# Recognition of a DUF4174 domain by a helical minibinder

The target is a DUF4174 domain-containing protein from the Paracoccaceae, a family of bacteria. The sequence used here may represent one domain of the protein.

Target sequence: MLRATLIALIAATALPATAQEVLDEYLWQARPIVLFANSPNDPRLVQQLDMLTQAERDLEERDVVIIVDTDDESDLRTEFRPQDFQFLLIGKDGQVQYRRPDPVPVRELVRVIDRMPLRRQEMGRN

Starting binder, 83 residues: SYDDFIHAVKIIILILAALGEYKEAVKQFQIFLEQLEEAETPEERLRLVKETVDYLDEHLPQFVQMKELLHQRAEEFVEEVEQ

The binding site centres on a helical stretch of the target. It offers nonpolar side chains at Pro43, Leu45, Val46 and Leu49, followed by the more polar Asp50, Thr53, Gln54 and Glu56. Pro40 and Asn41 sit in the preceding loop, while Val68, on a strand, and Thr70, in another loop, lie nearby.

The binder meets this surface with helix 1, helix 4 and the loop leading into helix 4. Each mutant is compared with its parent, the best design up to that point. All structures and binding outcomes here are computed predictions, and none comes from an experiment.

## L69F

With L69F, the modelled interaction gets much weaker. In the parent, Leu69 on binder helix 4 packs against target Val46, but the mutant cannot be placed on the target with confidence. Phenylalanine is just as nonpolar, so the likely problem is shape: a rigid, flat ring may not fit where a branched aliphatic chain does.

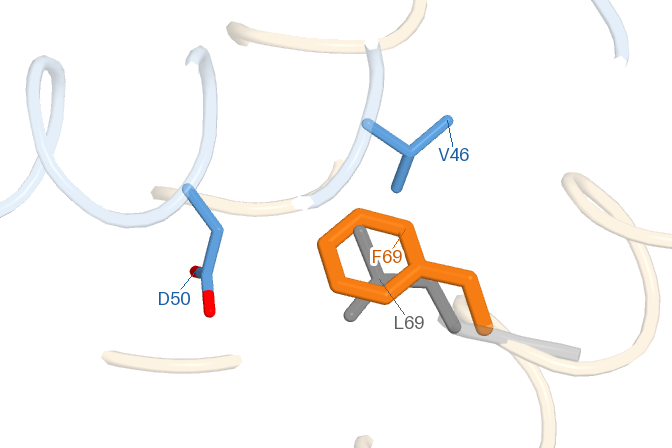
L69F laid onto the parent's pose near target Val46 and Asp50, with the old side chain gray, the new one orange and target residues blue. Each close-up shows one of several predicted models, with close polar atoms joined by dashes; the text follows the consensus of the predictions, so the two can differ.

## V64P

V64P is far inferior by the score. Binder Val64, at the start of helix 4, makes a backbone hydrogen bond to target Asn41, and no reliable pose remains once it is replaced. Proline lacks an amide hydrogen and restricts the backbone, and either property could disrupt this bond.

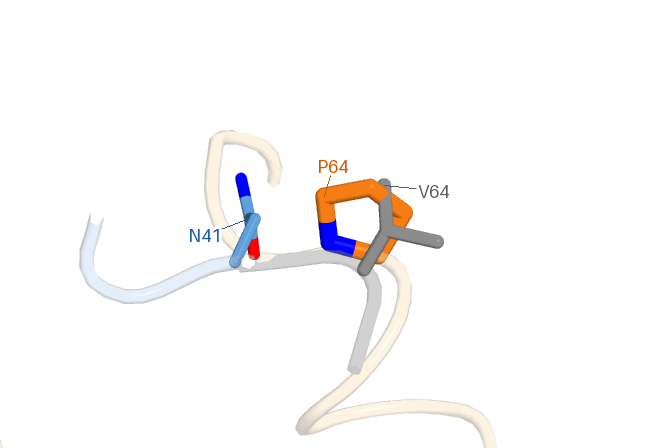
V64P superimposed on the parent's pose, beside target Asn41.

## R73T

The R73T mutation greatly weakens the modelled interaction. Arg73 reaches from binder helix 4 to form a salt bridge with target Asp50. Threonine is short and uncharged, and the mutant's position on the target becomes uncertain, which suggests that the ion pair helps to hold the binder in place.

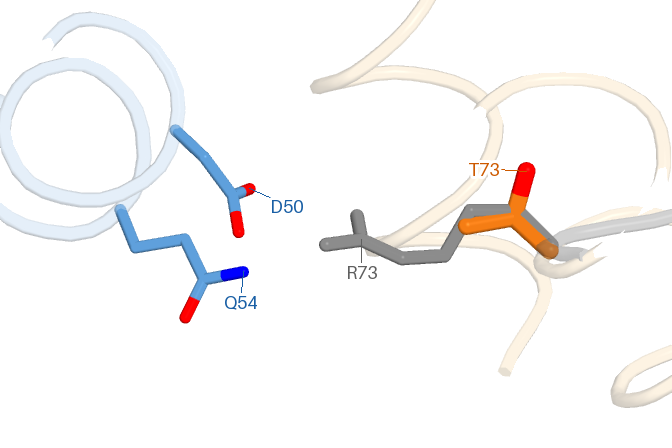
R73T laid onto the parent's pose, with target Asp50 and Gln54.

## K10L and I11K

Together, K10L and I11K give a far weaker modelled interaction. On helix 1 of the parent, Lys10 pairs with target Glu56, while Ile11 rests on target Leu49, Asp50 and Thr53. The mutant, which has no dependable pose, reverses this order of charged and nonpolar side chains. Losing the salt bridge or pressing a charge against Leu49 could each be responsible.

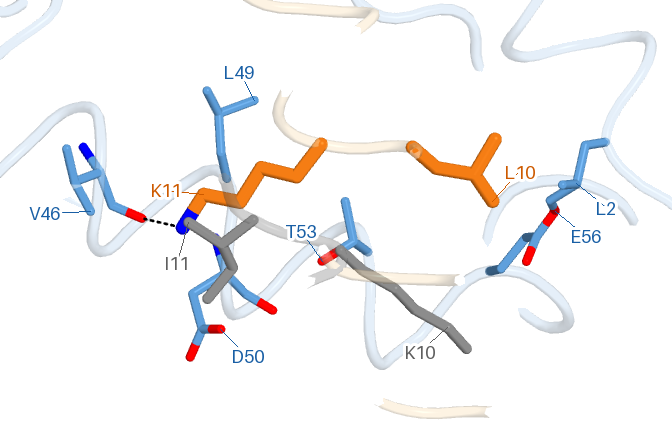
K10L and I11K, shown with target residues including Leu49, Asp50, Thr53 and Glu56.

## Q65W

Q65W is inferior to the parent by the score. Gln65, on binder helix 4, makes a backbone hydrogen bond to target Asn41 and packs against Asn41, Pro43 and Val46. Tryptophan still touches Asn41 and Val46, and it hydrogen bonds to Asn41 and to the backbone of Pro40.

Its neighbours, however, lose ground. Binder Ile15 leaves target Leu45, Phe63 leaves target Pro40, and Gln62 loses its backbone bond to Asn41. The bulky indole appears to make its own contacts at the expense of the surrounding fit.

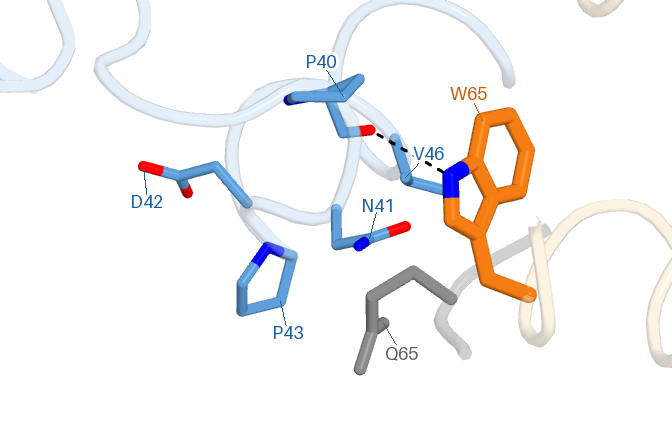
Q65W among target Pro40, Asn41, Asp42, Pro43 and Val46.

## L69Y and R73Q

Combining L69Y with R73Q makes the modelled interaction much weaker. The binder's contact with target Val46 is handed to an aromatic ring, the charge facing target Asp50 is removed, and no convincing complex emerges. The result echoes both L69F and R73T, although it cannot be divided between the two mutations.

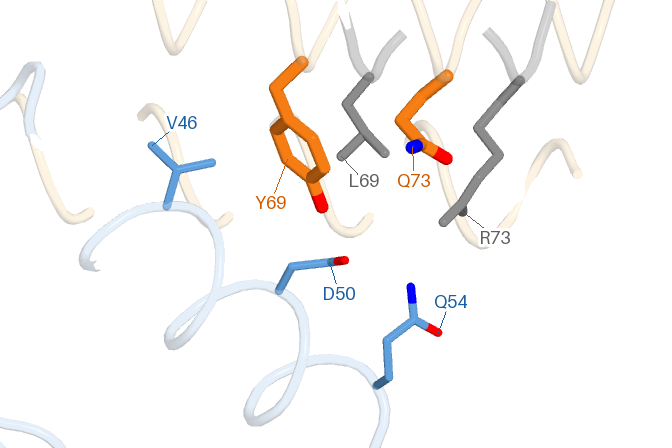
L69Y and R73Q near target Val46, Asp50 and Gln54.

## I11L and I15W

The mutant carrying I11L and I15W is greatly inferior by the score. In the parent, these helix 1 isoleucines share target Leu49, with Ile11 also covering Asp50 and Thr53, and Ile15 reaching Pro40 and Leu45. Both replacements are hydrophobic, yet the binder no longer docks with confidence. Leucine branches differently and tryptophan is much larger, so either may spoil a close fit.

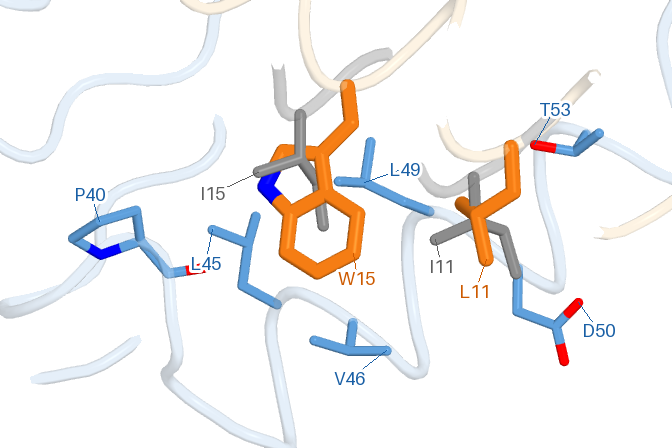
I11L and I15W with target Pro40, Leu45, Val46, Leu49, Asp50 and Thr53.

## F63I and Q65W

Pairing F63I with Q65W leaves the modelled interaction far weaker. Phe63, in the binder loop before helix 4, normally lies against target Pro40, next to the Gln65 contact with target Asn41. The double mutant has no trustworthy pose. Since Q65W alone retains one, the change at position 63 probably adds to the damage.

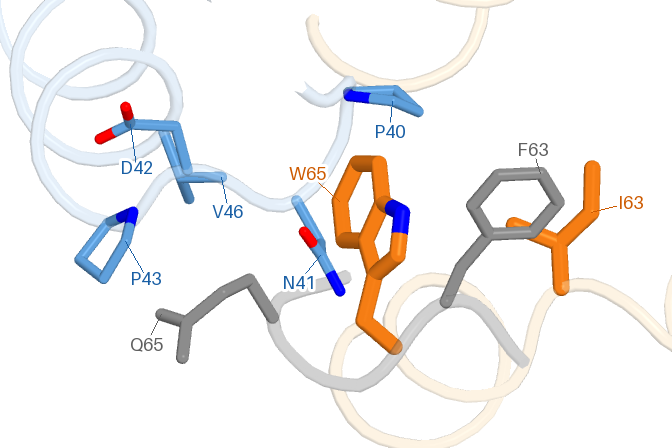
F63I and Q65W beside the target segment from Pro40 to Pro43, and Val46.

## F63I

On its own, F63I is also far inferior by the score. Exchanging the binder's phenyl ring for isoleucine is enough to leave the docking uncertain. Aromatic faces pack well against proline rings, and a smaller, branched side chain probably cannot cover target Pro40 in the same way.

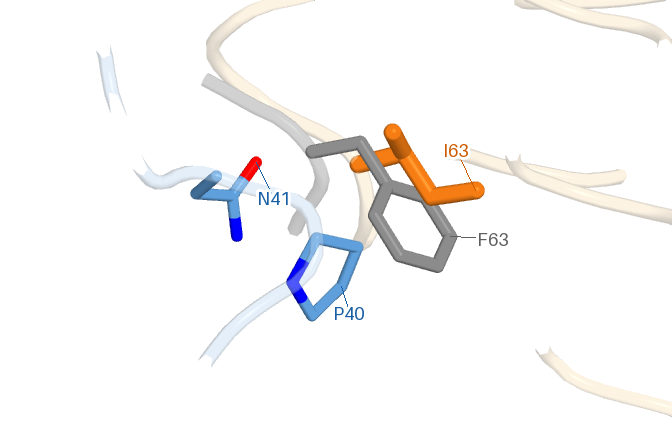
F63I next to target Pro40 and Asn41.

## K10M and F63A

The modelled interaction weakens sharply with K10M and F63A. Methionine keeps much of the length of binder Lys10 but has no charge to offer target Glu56, and alanine removes the ring that covers target Pro40. Again the pose is unresolved. Given the sensitivity of position 63, this mutant says little about the lysine itself.

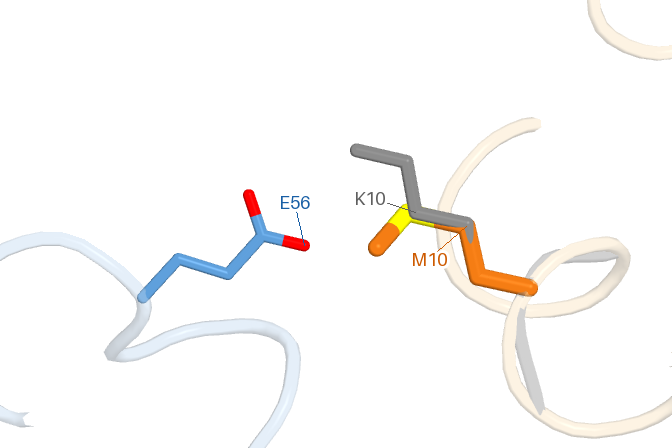
K10M laid onto the parent's pose, near target Glu56.

## D4Q and L19Y

D4Q and L19Y leave the modelled interaction essentially unchanged. Both lie on binder helix 1. Asp4 only grazes target Gln54, whereas Gln4 forms a hydrogen bond with it. Tyr19 keeps the leucine's packing on target Pro40 and adds a hydrogen bond to target Thr70, and binder Leu14 now touches target Leu49 and Ile66.

These added contacts bring no net gain, perhaps because hydrogen bonds at the edge of an interface largely replace bonds to water. The starting design remains the parent.

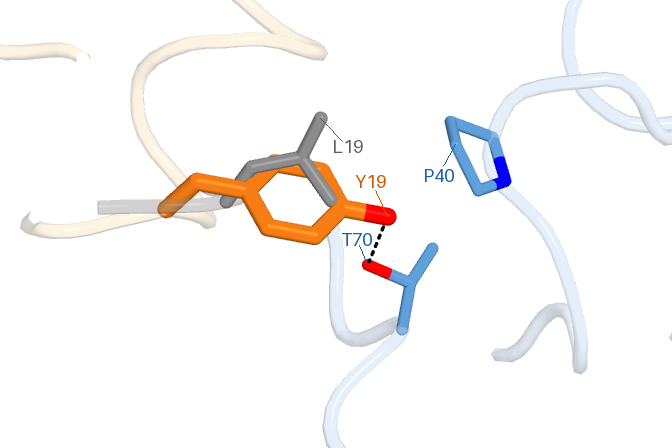
L19Y with target Pro40 and Thr70.

## I11V

I11V makes the modelled interaction much stronger. Valine keeps the β-branch of isoleucine, is one carbon shorter, and packs on the same target residues: Leu49, Asp50 and Thr53. The new contacts appear elsewhere, as binder Leu14 meets target Leu49 and binder Leu69 reaches target Asp50.

The smaller side chain may let both binder helices settle more closely. That is only an inference, since Leu14 also meets Leu49 in the preceding mutant without benefit. I11V is carried forward as the new parent.

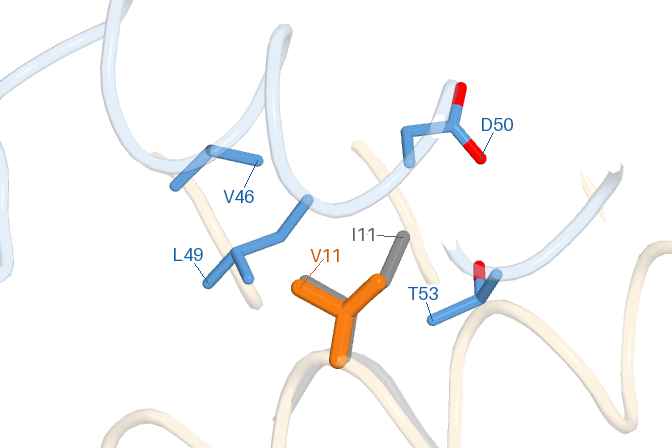
I11V facing target Val46, Leu49, Asp50 and Thr53.

## M66Q

By the score, M66Q is inferior to the new parent. Met66, on binder helix 4, makes only glancing contact with target Val46. Glutamine packs against that residue and hydrogen bonds to the backbone of target Pro40, but the binder shifts and its Gln65 loses the backbone bond to target Asn41. As with Q65W, a new bond to Pro40 seems a poor trade for the existing arrangement.

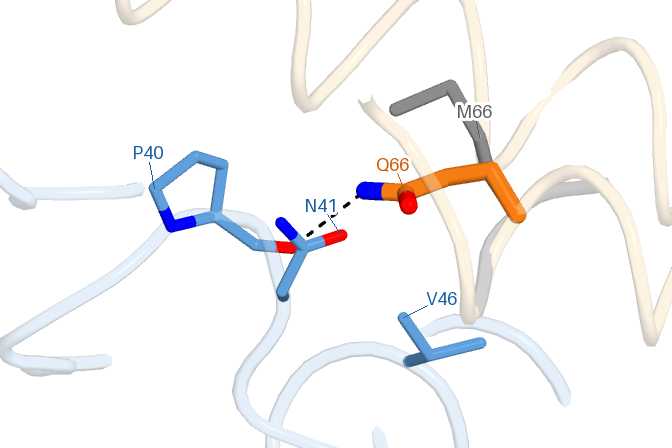
M66Q near target Pro40, Asn41 and Val46.

## V11L

V11L gives a much weaker modelled interaction. Like valine, leucine touches target Leu49 and Asp50, but it contacts Val46 in place of Thr53, and binder Leu14 loses its contact with Leu49. Leucine carries its branch farther from the backbone and may prop helix 1 away from the target. Together with I11V, this points to a tight space suited to a compact side chain.

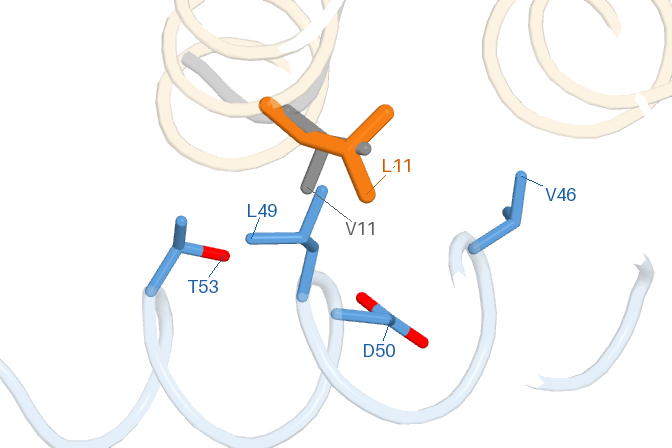
V11L with target Val46, Leu49, Asp50 and Thr53.

## F63E

Introducing F63E weakens the modelled interaction considerably. Where the binder's phenylalanine packs on target Pro40, glutamate merely brushes Pro40 and Asn41, and binder Leu14 again comes away from target Leu49. A carboxylate offers little nonpolar surface to a proline. Every replacement tried here lacks an aromatic ring, which is plausibly the feature that matters.

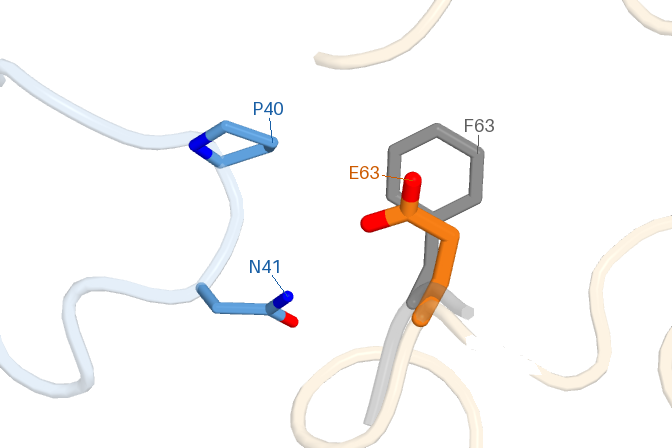
F63E beside target Pro40 and Asn41.

## L19E and Q65V

The L19E and Q65V mutant is superior to its parent by the score. Binder Glu19 still packs on target Pro40 and adds a hydrogen bond to target Thr70. Binder Val65 gives up the contact with target Pro43 but keeps the backbone bond to Asn41 and the packing on Asn41 and Val46.

Glutamate suits a spot between a proline and a hydroxyl group, while valine offers Val46 a nonpolar partner without the bulk of tryptophan. Neither mutation is tested alone, so the gain belongs to the pair, and both pass into the new parent.

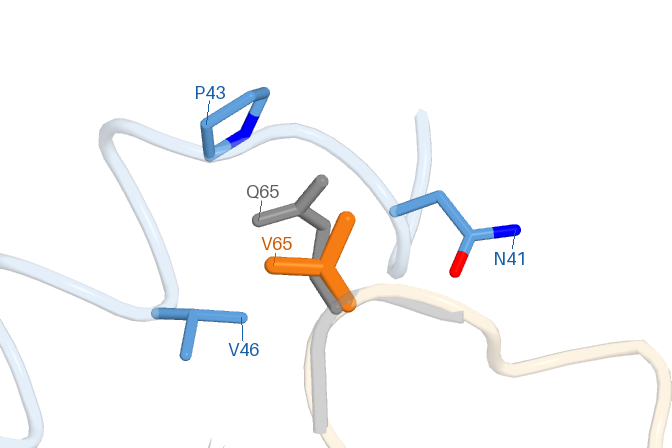
Q65V with target Asn41, Pro43 and Val46.

## E37Q and T52S

With E37Q and T52S, the modelled interaction stays about the same. These positions, on binder helices 2 and 3, have no persistent contact with the target before or after mutation. Binder Val11 loses its packing on target Thr53, a change that the local contacts do not explain. The parent is retained.

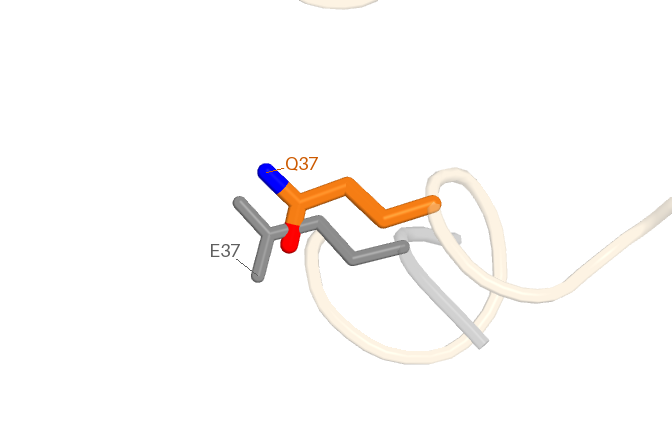
E37Q, with no target residue near enough to be drawn.

## The final design

The best design carries I11V, L19E and Q65V. Its predicted interface is confident, and it is far superior to the starting binder by the score.

Final sequence: SYDDFIHAVKVIILILAAEGEYKEAVKQFQIFLEQLEEAETPEERLRLVKETVDYLDEHLPQFVVMKELLHQRAEEFVEEVEQ

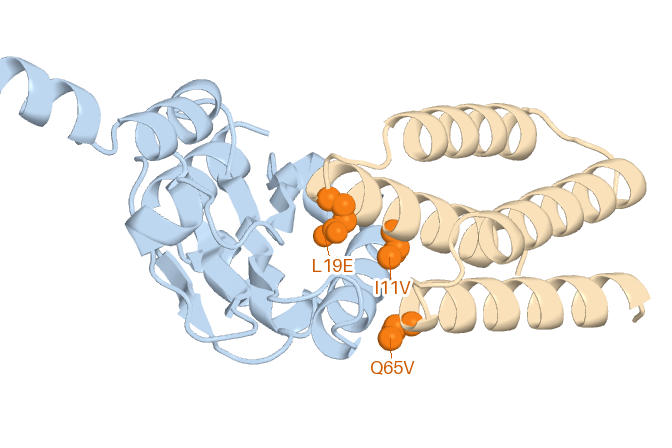
The final complex, with the target pale blue, the binder pale orange and the side chains that differ from the start as orange spheres.

## What the target asks of a binder

Along binder helix 1, the predictions favor close aliphatic packing around target Leu49. Position 11 does best with valine, ahead of the larger isoleucine and leucine, and is flanked by Leu14 and Ile15. His7 rests on target Thr53 and Gln54, and Ala18 on target Val68, though neither is varied. Position 19 accommodates a polar group that reaches target Thr70.

At the target's loop, they favor phenylalanine at binder position 63 against Pro40, with backbone hydrogen bonds from positions 62, 64 and 65 to Asn41. Target Val46 is well served by a modest side chain at 65 and leucine at 69. Positive charges face the target's acids: Arg73 pairs with Asp50 and Lys10 with Glu56, although only the arginine is tested alone.

The predictions disfavor proline at binder position 64, aromatic bulk at 65 or 69, and loss of the ring at 63 or the charge at 73. They also weigh against new hydrogen bonds that come at the cost of the backbone bonds to target Asn41.